Client: What surface does my nanobody cover on its target, 2-amino-4-hydroxy-6-hydroxymethyldihydropteridine pyrophosphokinase?

The target is: MNVALSLGSNLGDRLQNLRTARARLAGLAEVRVLLGSRVYETEPVDVLPEYAAARFLNAALLVDCQATLEQLAAECHAIEEELGRTRTVERNAPRIIDLDIIFAGALQVNSQVLSVPHPRWATRRFVLAPLADIAPDAVLPGETRTVAEVLLALPPGPEVTMFAIDWS

The starting binder is: EVQLQESGGGLVQAGGSLRLSCAASGSISSNDWVGWYRQAPGKQREVVAVIFGGGKLYYVDSVKGRFTISRDNAKNTVYLQMNSLKPEDTAVYYCNVISASNLAEQEWGKGTLVTVSS

Predicted starting complex, target first:
Amino acid sequence: MNVALSLGSNLGDRLQNLRTARARLAGLAEVRVLLGSRVYETEPVDVLPEYAAARFLNAALLVDCQATLEQLAAECHAIEEELGRTRTVERNAPRIIDLDIIFAGALQVNSQVLSVPHPRWATRRFVLAPLADIAPDAVLPGETRTVAEVLLALPPGPEVTMFAIDWS
Amino acid sequence: EVQLQESGGGLVQAGGSLRLSCAASGSISSNDWVGWYRQAPGKQREVVAVIFGGGKLYYVDSVKGRFTISRDNAKNTVYLQMNSLKPEDTAVYYCNVISASNLAEQEWGKGTLVTVSS
């Protein structure tokens, strides 16, 4: 099935963190990367005060996945944990990489550990701008508009800037 | 600040064609998003067509195959070729530019009225 993933990083070498996460996803036997978005620099949303000035890099991937969504979510979590480990990991420090499943075809999942489509996808420019690069015509469950239409109808802010074309 | 001015609107019979133009007062980068939107009386403004950064085209379903968006970077001009017009296409058409330097901010033209009569 085709799955769209959102990736974000606001600590360390943000672009390298995205590249490393993409490479780890592509290395999974059940996952094949179909498309990558551009990379965007974005204002932080809902971060700890000490990180409020740290801007994110955000991107999206479209993958063909032969595993279940639960298995893919577990693999994404494992990648986050592995990349989030540093020699000096602090308990309140945010992870250096976030991986979220945004949608998987027409599937709707709402369990203790997984919500697909992601519950706030339609309100976040930092999700929608990369998503429009890889799936502008997609119509997600619970929405009648395409990804492109939802993105272009968003109210002003927060800031999103095109950062890089290629990160593979 | 880029200022946008639309032209080419008017009254046309159903089945007819119009070409809208949007002149920009400054340079438009190939990475900027350019588009056309429309607003019918009593309705919300809706997207019609967009050229995203890198040249990717998007059209709303109701105009696919009838409308063509294009741009001429040398003239800082965006076009909308509208063919096979229907009365439902009657609206004020607005040009829009979204700068790659801040995708959250948009620049709008003043609009041009298109009226399609039966």
């Amino acid at each position: 099935m085709n799955v769209a993933l959102s990736l974000g990083s606001n600590l360390g070498d943000r672009l390298q963190n995205l590249r490393t996460a993409r490479a780890r996803l592509a290395g999974l036997a059940e996952v094949r990367v179909l498309l990558g978005s551009r990379v965007y620099e974005t204002e932080p949303v809902d971060v700890l005060p000490e990180y409020a000035a740290a801007r994110f890099l955000n991107a999206a991937l479209l993958v063909d996945c032969q595993a279940t969504l639960e298995q893919l979510a577990a693999e994404c979590h494992a990648i986050e944990e592995e990349l989030g480990r540093t020699r000096t990991v602090e308990r309140n420090a945010p992870r250096i990489i976030d991986l979220d499943i945004i949608f998987a075809g027409a599937l709707q999942v709402n369990s203790q550990v997984l919500s697909v489509p992601h519950p706030r996808w339609a309100t976040r420019r930092f999700v929608l701008a990369p998503l429009a690069d890889i799936a502008p015509d997609a119509v997600l469950p619970g929405e009648t508009r395409t990804v492109a239409e939802v993105l272009l109808a968003l109210p002003p802010g927060p800031e999103v800037t095109m950062f890089a074309i290629d990160w593979s | 600040e880029v200022q946008l001015q639309e032209s080419g609107g008017g009254l046309v019979q159903a089945g007819g064609s119009l070409r809208l133009s949007c002149a920009a007062s400054g340079s438009i980068s190939s990475n900027d998003w350019v588009g056309w939107y429309r607003q019918a009386p009593g309705k919300q403004r809706e997207v019609v067509a967009v050229i995203f950064g890198g040249g990717k085209l998007y059209y709303v379903d109701s105009v696919k195959g009838r409308f063509t968006i294009s741009r001429d970077n040398a003239k800082n001009t965006v076009y909308l070729q509208m063919n096979s017009l229907k009365p439902e296409d009657t609206a004020v058409y607005y040009c829009n530019v979204i700068s790659a330097s801040n995708l959250a901010e948009q620049e709008w033209g003043k609009g041009t009225l298109v009226t399609v009569s039966s």

Consultant: Mainly a helical patch around target A148 and L152, under CDR2, and the target's V160 to M162 strand, paired with CDR3. All structures and binding effects here are computed, not measured.

Client: Is the G53Q/A104H binder a weaker or stronger partner?

Consultant: Far weaker, the prediction suggests. In the parent sequence, meaning the best design so far, G53's backbone hydrogen-bonds to target R38 and A104 rests against target R125. The bulkier pair has no reliable placement.

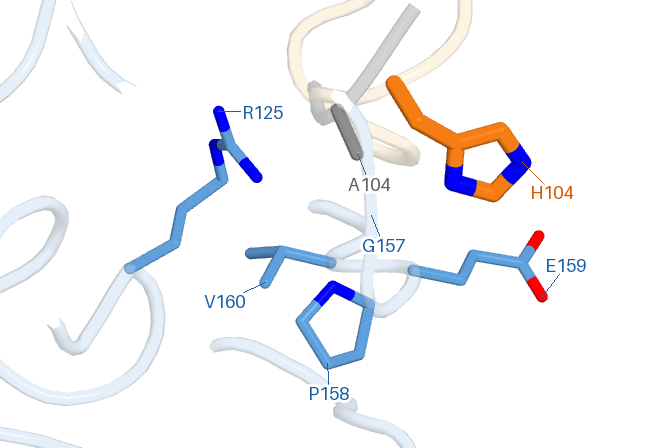
A104H beside target R125 and E159, with the old side chain gray, the new orange and target residues blue. Each close-up shows one of several predicted models, with close polar atoms joined by dashes; the discussion ignores those that don't recur across predictions.

Client: Were the binder to carry G53I/N102F, how would it fare?

Consultant: Likely far worse than the parent sequence. Hydrophobic groups beside charged target R38 and E159 may be a poor match, though no dependable structure confirms it.

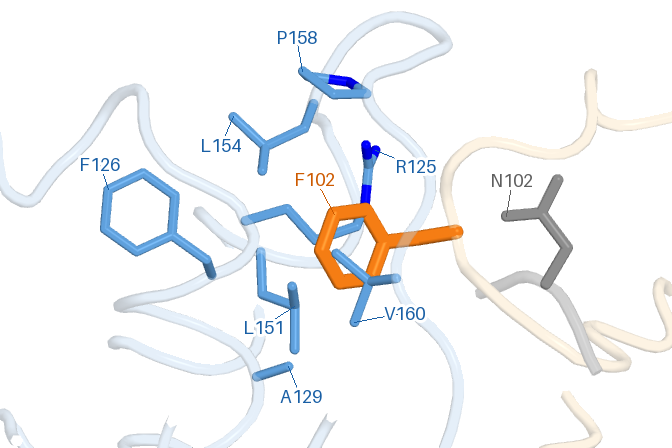
N102F with target R125, F126 and V160.

Client: Does N102D/L103P gain or lose affinity?

Consultant: It loses much of its predicted affinity. Proline cannot donate a backbone hydrogen bond, so it may break L103's pairing with target V160, while aspartate could repel target E159.

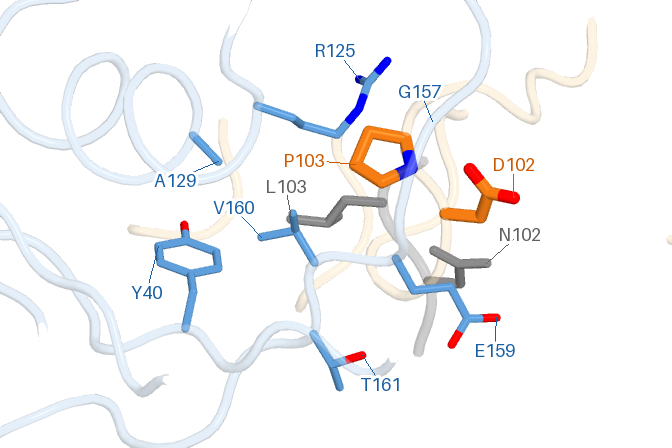
N102D/L103P with target Y40, E159 and V160.

Client: How would you classify F52M/G53A?

Consultant: Strongly affinity-reducing, as modelled. Binder F52 gives up the ring that leans on target L152, and position 53 adds a methyl near target R38. Their new contacts are uncertain.

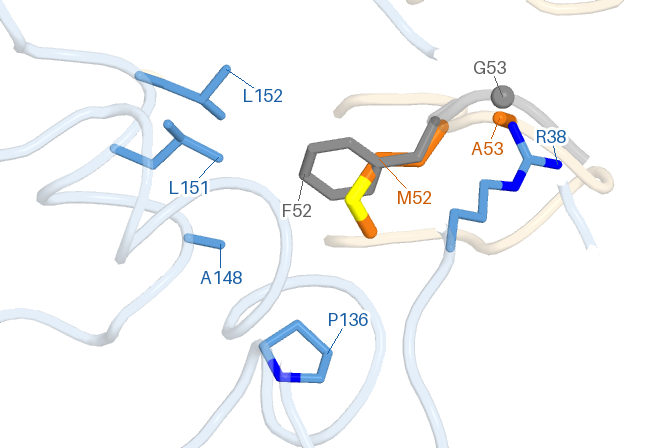
F52M/G53A with target R38 and L152.

Client: Is G53A/K56T weaker or stronger?

Consultant: Stronger, by prediction, so it becomes the parent sequence. Binder A53 packs against target R38 in place of the backbone hydrogen bond. K56 lay against target P136, whereas T56 only grazes that area. These contacts don't clearly explain the gain, but alanine's acceptance here casts suspicion on F52M in the previous candidate.

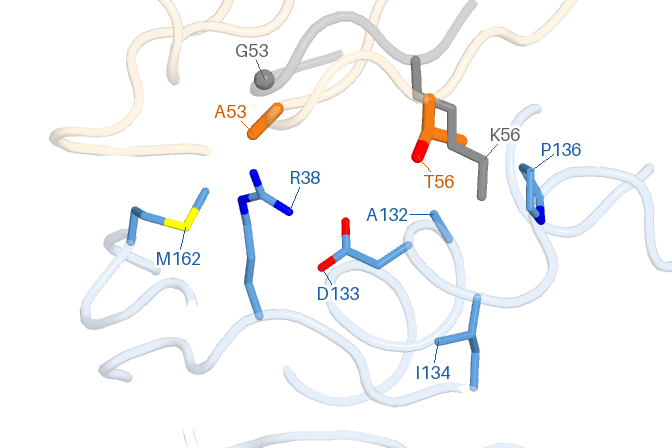
G53A/K56T with target R38, D133 and P136.

Client: How would S101A/L103F fare against this parent sequence?

Consultant: Likely much worse, with no settled arrangement. Binder S101 holds target T161 through backbone, which alanine retains, so I suspect phenylalanine overfills leucine's place against target Y40 and V160.

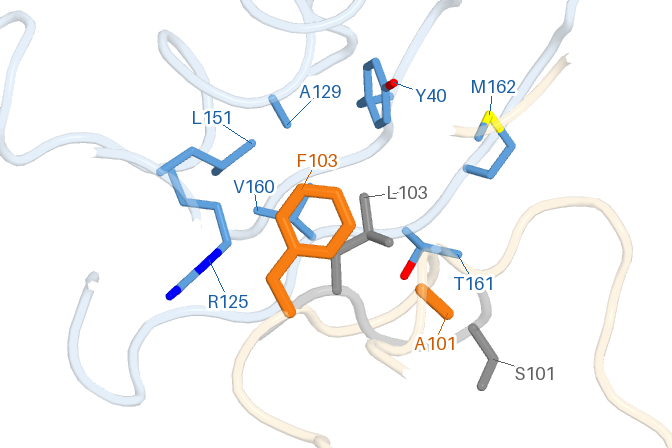
S101A/L103F with target Y40, V160 and T161.

Client: Does V50F/F52V gain or lose affinity?

Consultant: It is predicted to lose heavily. Binder V50 only skims target L152, while F52 now sits against target A132 and A148. Relocating the ring may crowd one spot and empty the other.

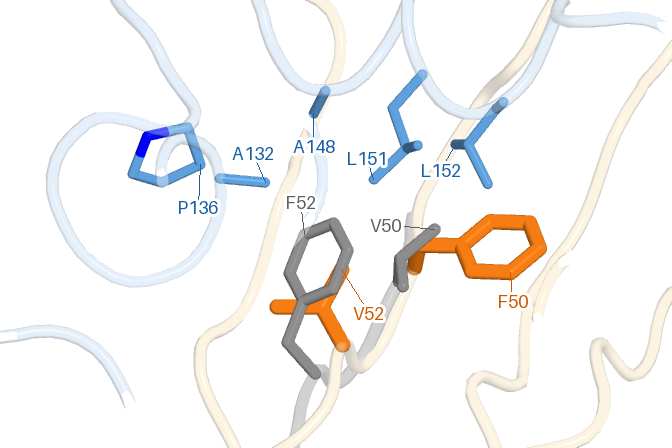
V50F/F52V with target A132, A148 and L152.

Client: Is F52Y/Y58K enhancing, reducing or neutral?

Consultant: Sharply reducing for computed affinity. Binder Y58 spans target P136, D137, T146, A148 and E149 and hydrogen-bonds to T146, coverage a thin lysine probably cannot supply. Position 52 also brings a hydroxyl into nonpolar surroundings.

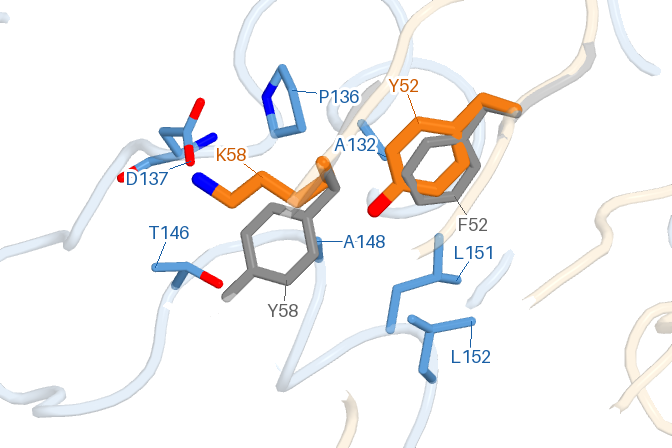
F52Y/Y58K with target P136, T146 and A148.

Client: Does N31P/Y58N make a weaker or stronger partner?

Consultant: A far weaker one is expected. Binder N31 merely brushes target M162 and I165, but proline could distort CDR1. Asparagine at 58 seems too small to replace the tyrosine ring.

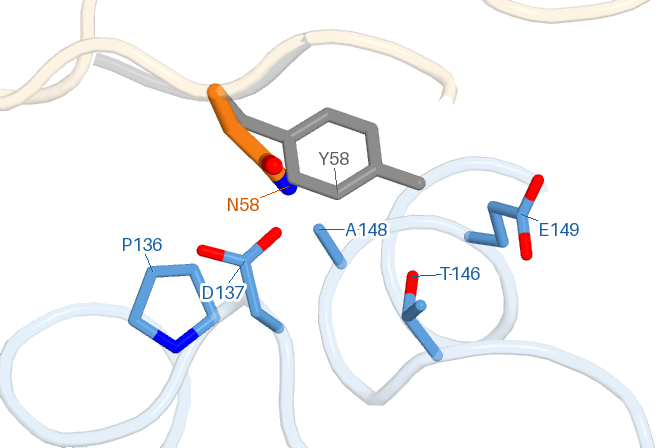
Y58N with target D137, T146 and E149.

Client: What if the binder carries N31K/G54D?

Consultant: It likely fares far worse. Binder N31 and G54 make only glancing contacts, the latter with target R38, so these explain little. Perhaps the CDR2 turn needs glycine's flexibility.

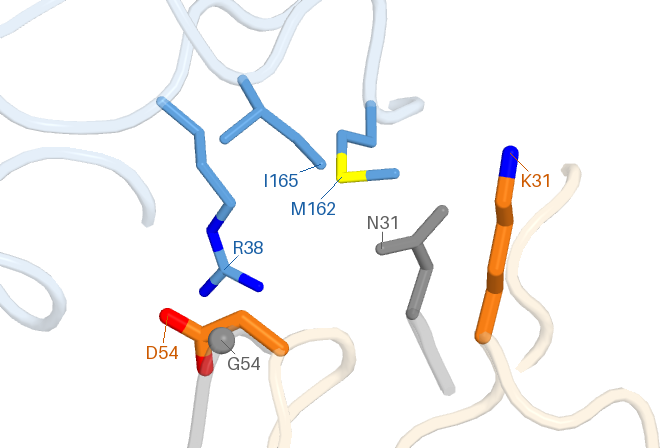
N31K/G54D with target R38, M162 and I165.

Client: Is affinity gained or lost with A53W/A104W?

Consultant: Lost, by a wide predicted margin. These alanines nestle against target R38 and R125 respectively, and one or both sites may lack room for tryptophan.

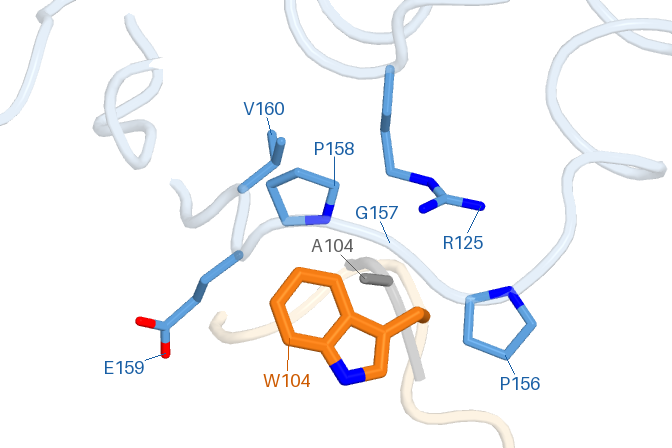
A104W with target R125, P156 and G157.

Client: How do you class G54L/S101I?

Consultant: As severely affinity-reducing in the prediction, with no trustworthy complex. Leucine might strain the turn near target R38, or branched isoleucine might disturb the backbone bond to target T161.

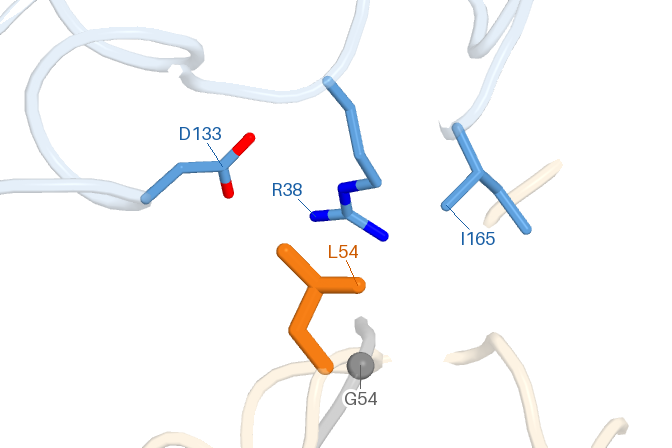
G54L with target R38, D133 and I165.

Client: Is T56K/A104G weaker or stronger?

Consultant: Much weaker, as computed. Lysine simply restores the starting residue near target P136, so glycine is the likelier cause: it removes the methyl touching target R125 and may loosen CDR3.

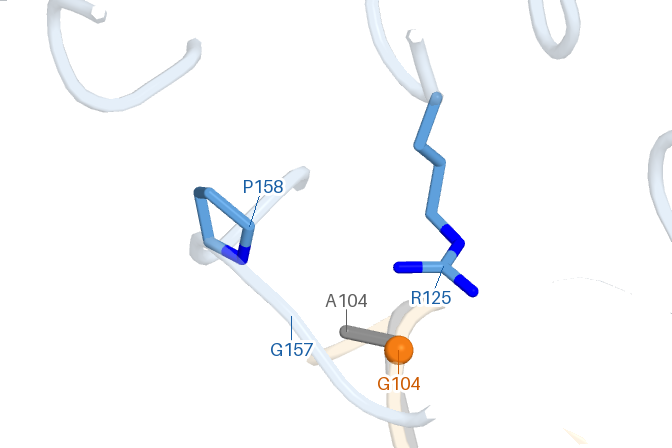
A104G with target R125, G157 and P158.

Client: How would the binder fare with L57T/A104N?

Consultant: Likely better, and both edits join the parent sequence. Where alanine just touched target R125, N104 hydrogen-bonds to it and to the target's G157 backbone, and meets target P156. Binder position 57 goes from no steady contact to grazing target P136. Elsewhere, binder F52 regains target L152, N102 hydrogen-bonds to target E159, and L103 reaches target R125. An amide that both donates and accepts hydrogen bonds plausibly suits this polar site, though neither edit is tested alone.

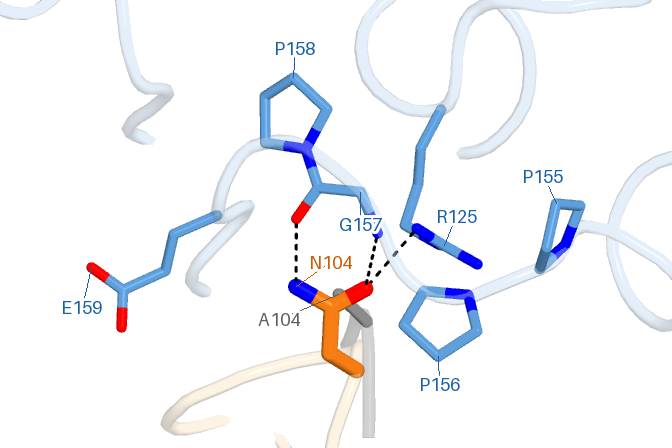
A104N with target R125, P156 and G157.

Client: Does T56Q/S101L gain or lose against that?

Consultant: It loses predicted affinity, though less drastically than the earlier losing candidates. Binder L101 keeps the backbone bond to target T161, but Q56 only skims target P136, where T56 now packs. Binder F52 slips off target L152, while A53 gains a backbone bond to target R38. Looser CDR2 packing may be responsible.

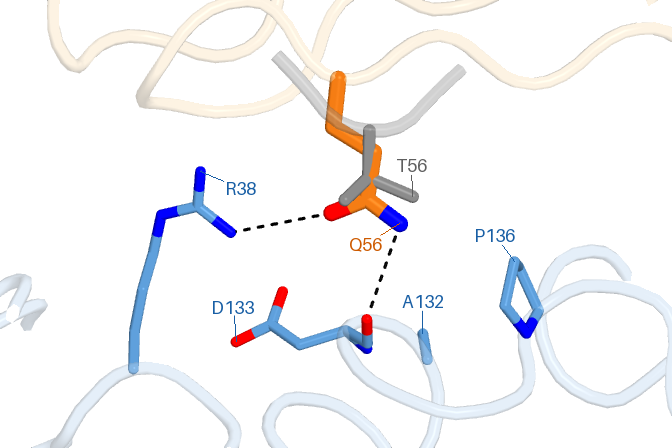
T56Q with target A132, D133 and P136.

Client: Which class does Y58V/L103M fall into?

Consultant: Strongly affinity-reducing, by prediction. Valine lacks tyrosine's ring and its hydrogen bonds, now to target T146 and E149. Flexible methionine may also fit target Y40 and V160 less snugly than leucine.

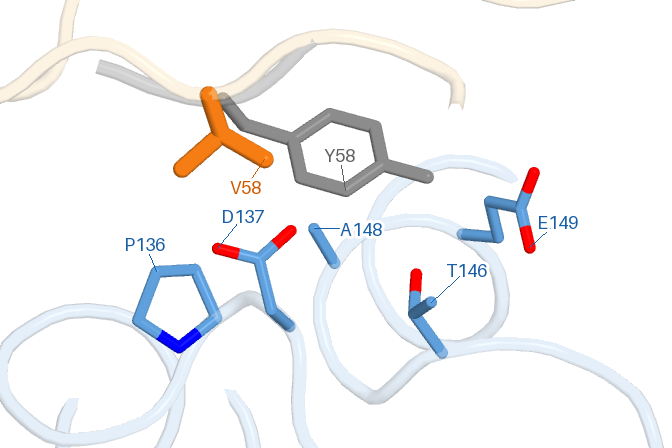
Y58V with target T146, A148 and E149.

Client: Is N31A/N104M a weaker or stronger partner?

Consultant: Far weaker, as modelled. Binder N31 now hydrogen-bonds to target R38, as N104 does to target R125 and G157. Nonpolar replacements presumably forfeit those bonds.

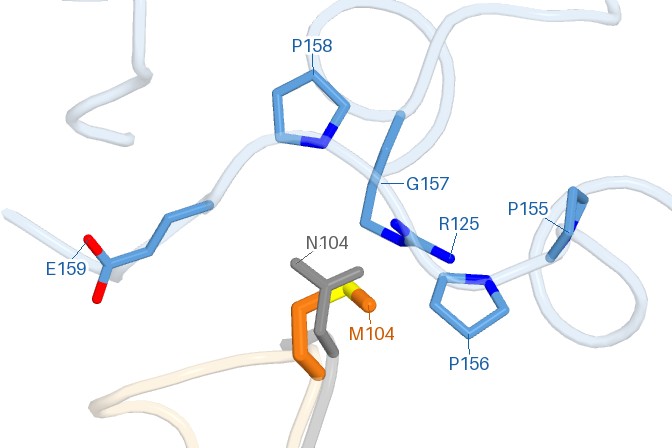
N104M with target R125, P156 and G157.

Client: Were it to carry F52L/A53M, how would it do?

Consultant: Likely far worse. Leucine may underfill the ring's space among target A132, A148 and L152, and methionine may crowd target R38 and M162. Without a reliable structure, both are guesses.

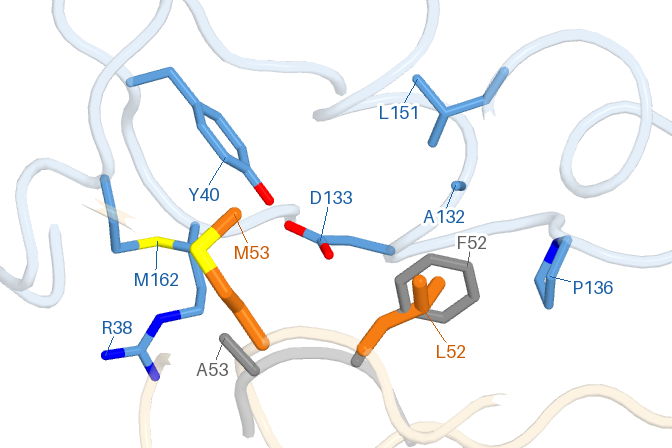
F52L/A53M with target R38, A132 and M162.

Client: Which design is best overall?

Consultant: G53A/K56T/L57T/A104N, predicted to bind far better than the start, with a confidently modelled interface.

Its sequence is: EVQLQESGGGLVQAGGSLRLSCAASGSISSNDWVGWYRQAPGKQREVVAVIFAGGTTYYVDSVKGRFTISRDNAKNTVYLQMNSLKPEDTAVYYCNVISASNLNEQEWGKGTLVTVSS

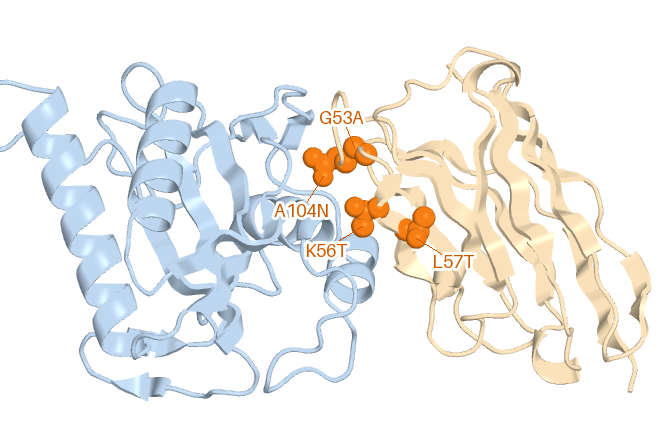
The final complex, target pale blue and binder pale orange, with side chains that differ from the start as orange spheres.

Client: What does this target want from a binder?

Consultant: The predictions favor aromatics over the helical patch: phenylalanine at binder 52 against target A132, A148 and L152, and tyrosine at 58, hydrogen-bonded to target T146 and E149. Binder W33 and V47 add nonpolar packing, and K64 forms a salt bridge with target D137.

Along the target strand, they favor backbone hydrogen bonds from binder 100, 101 and 103, with leucine at 103 against target Y40. Asparagines at binder 31, 102 and 104 suit target R38, E159 and R125 respectively. In CDR2, the preferred combination is alanine at 53, glycine at 54 and threonines at 56 and 57.

They disfavor replacing binder F52, Y58 or L103, adding bulk at 53 or 54, and putting glycine or large side chains at 104. Every candidate carries two edits, so each single-position preference remains an inference.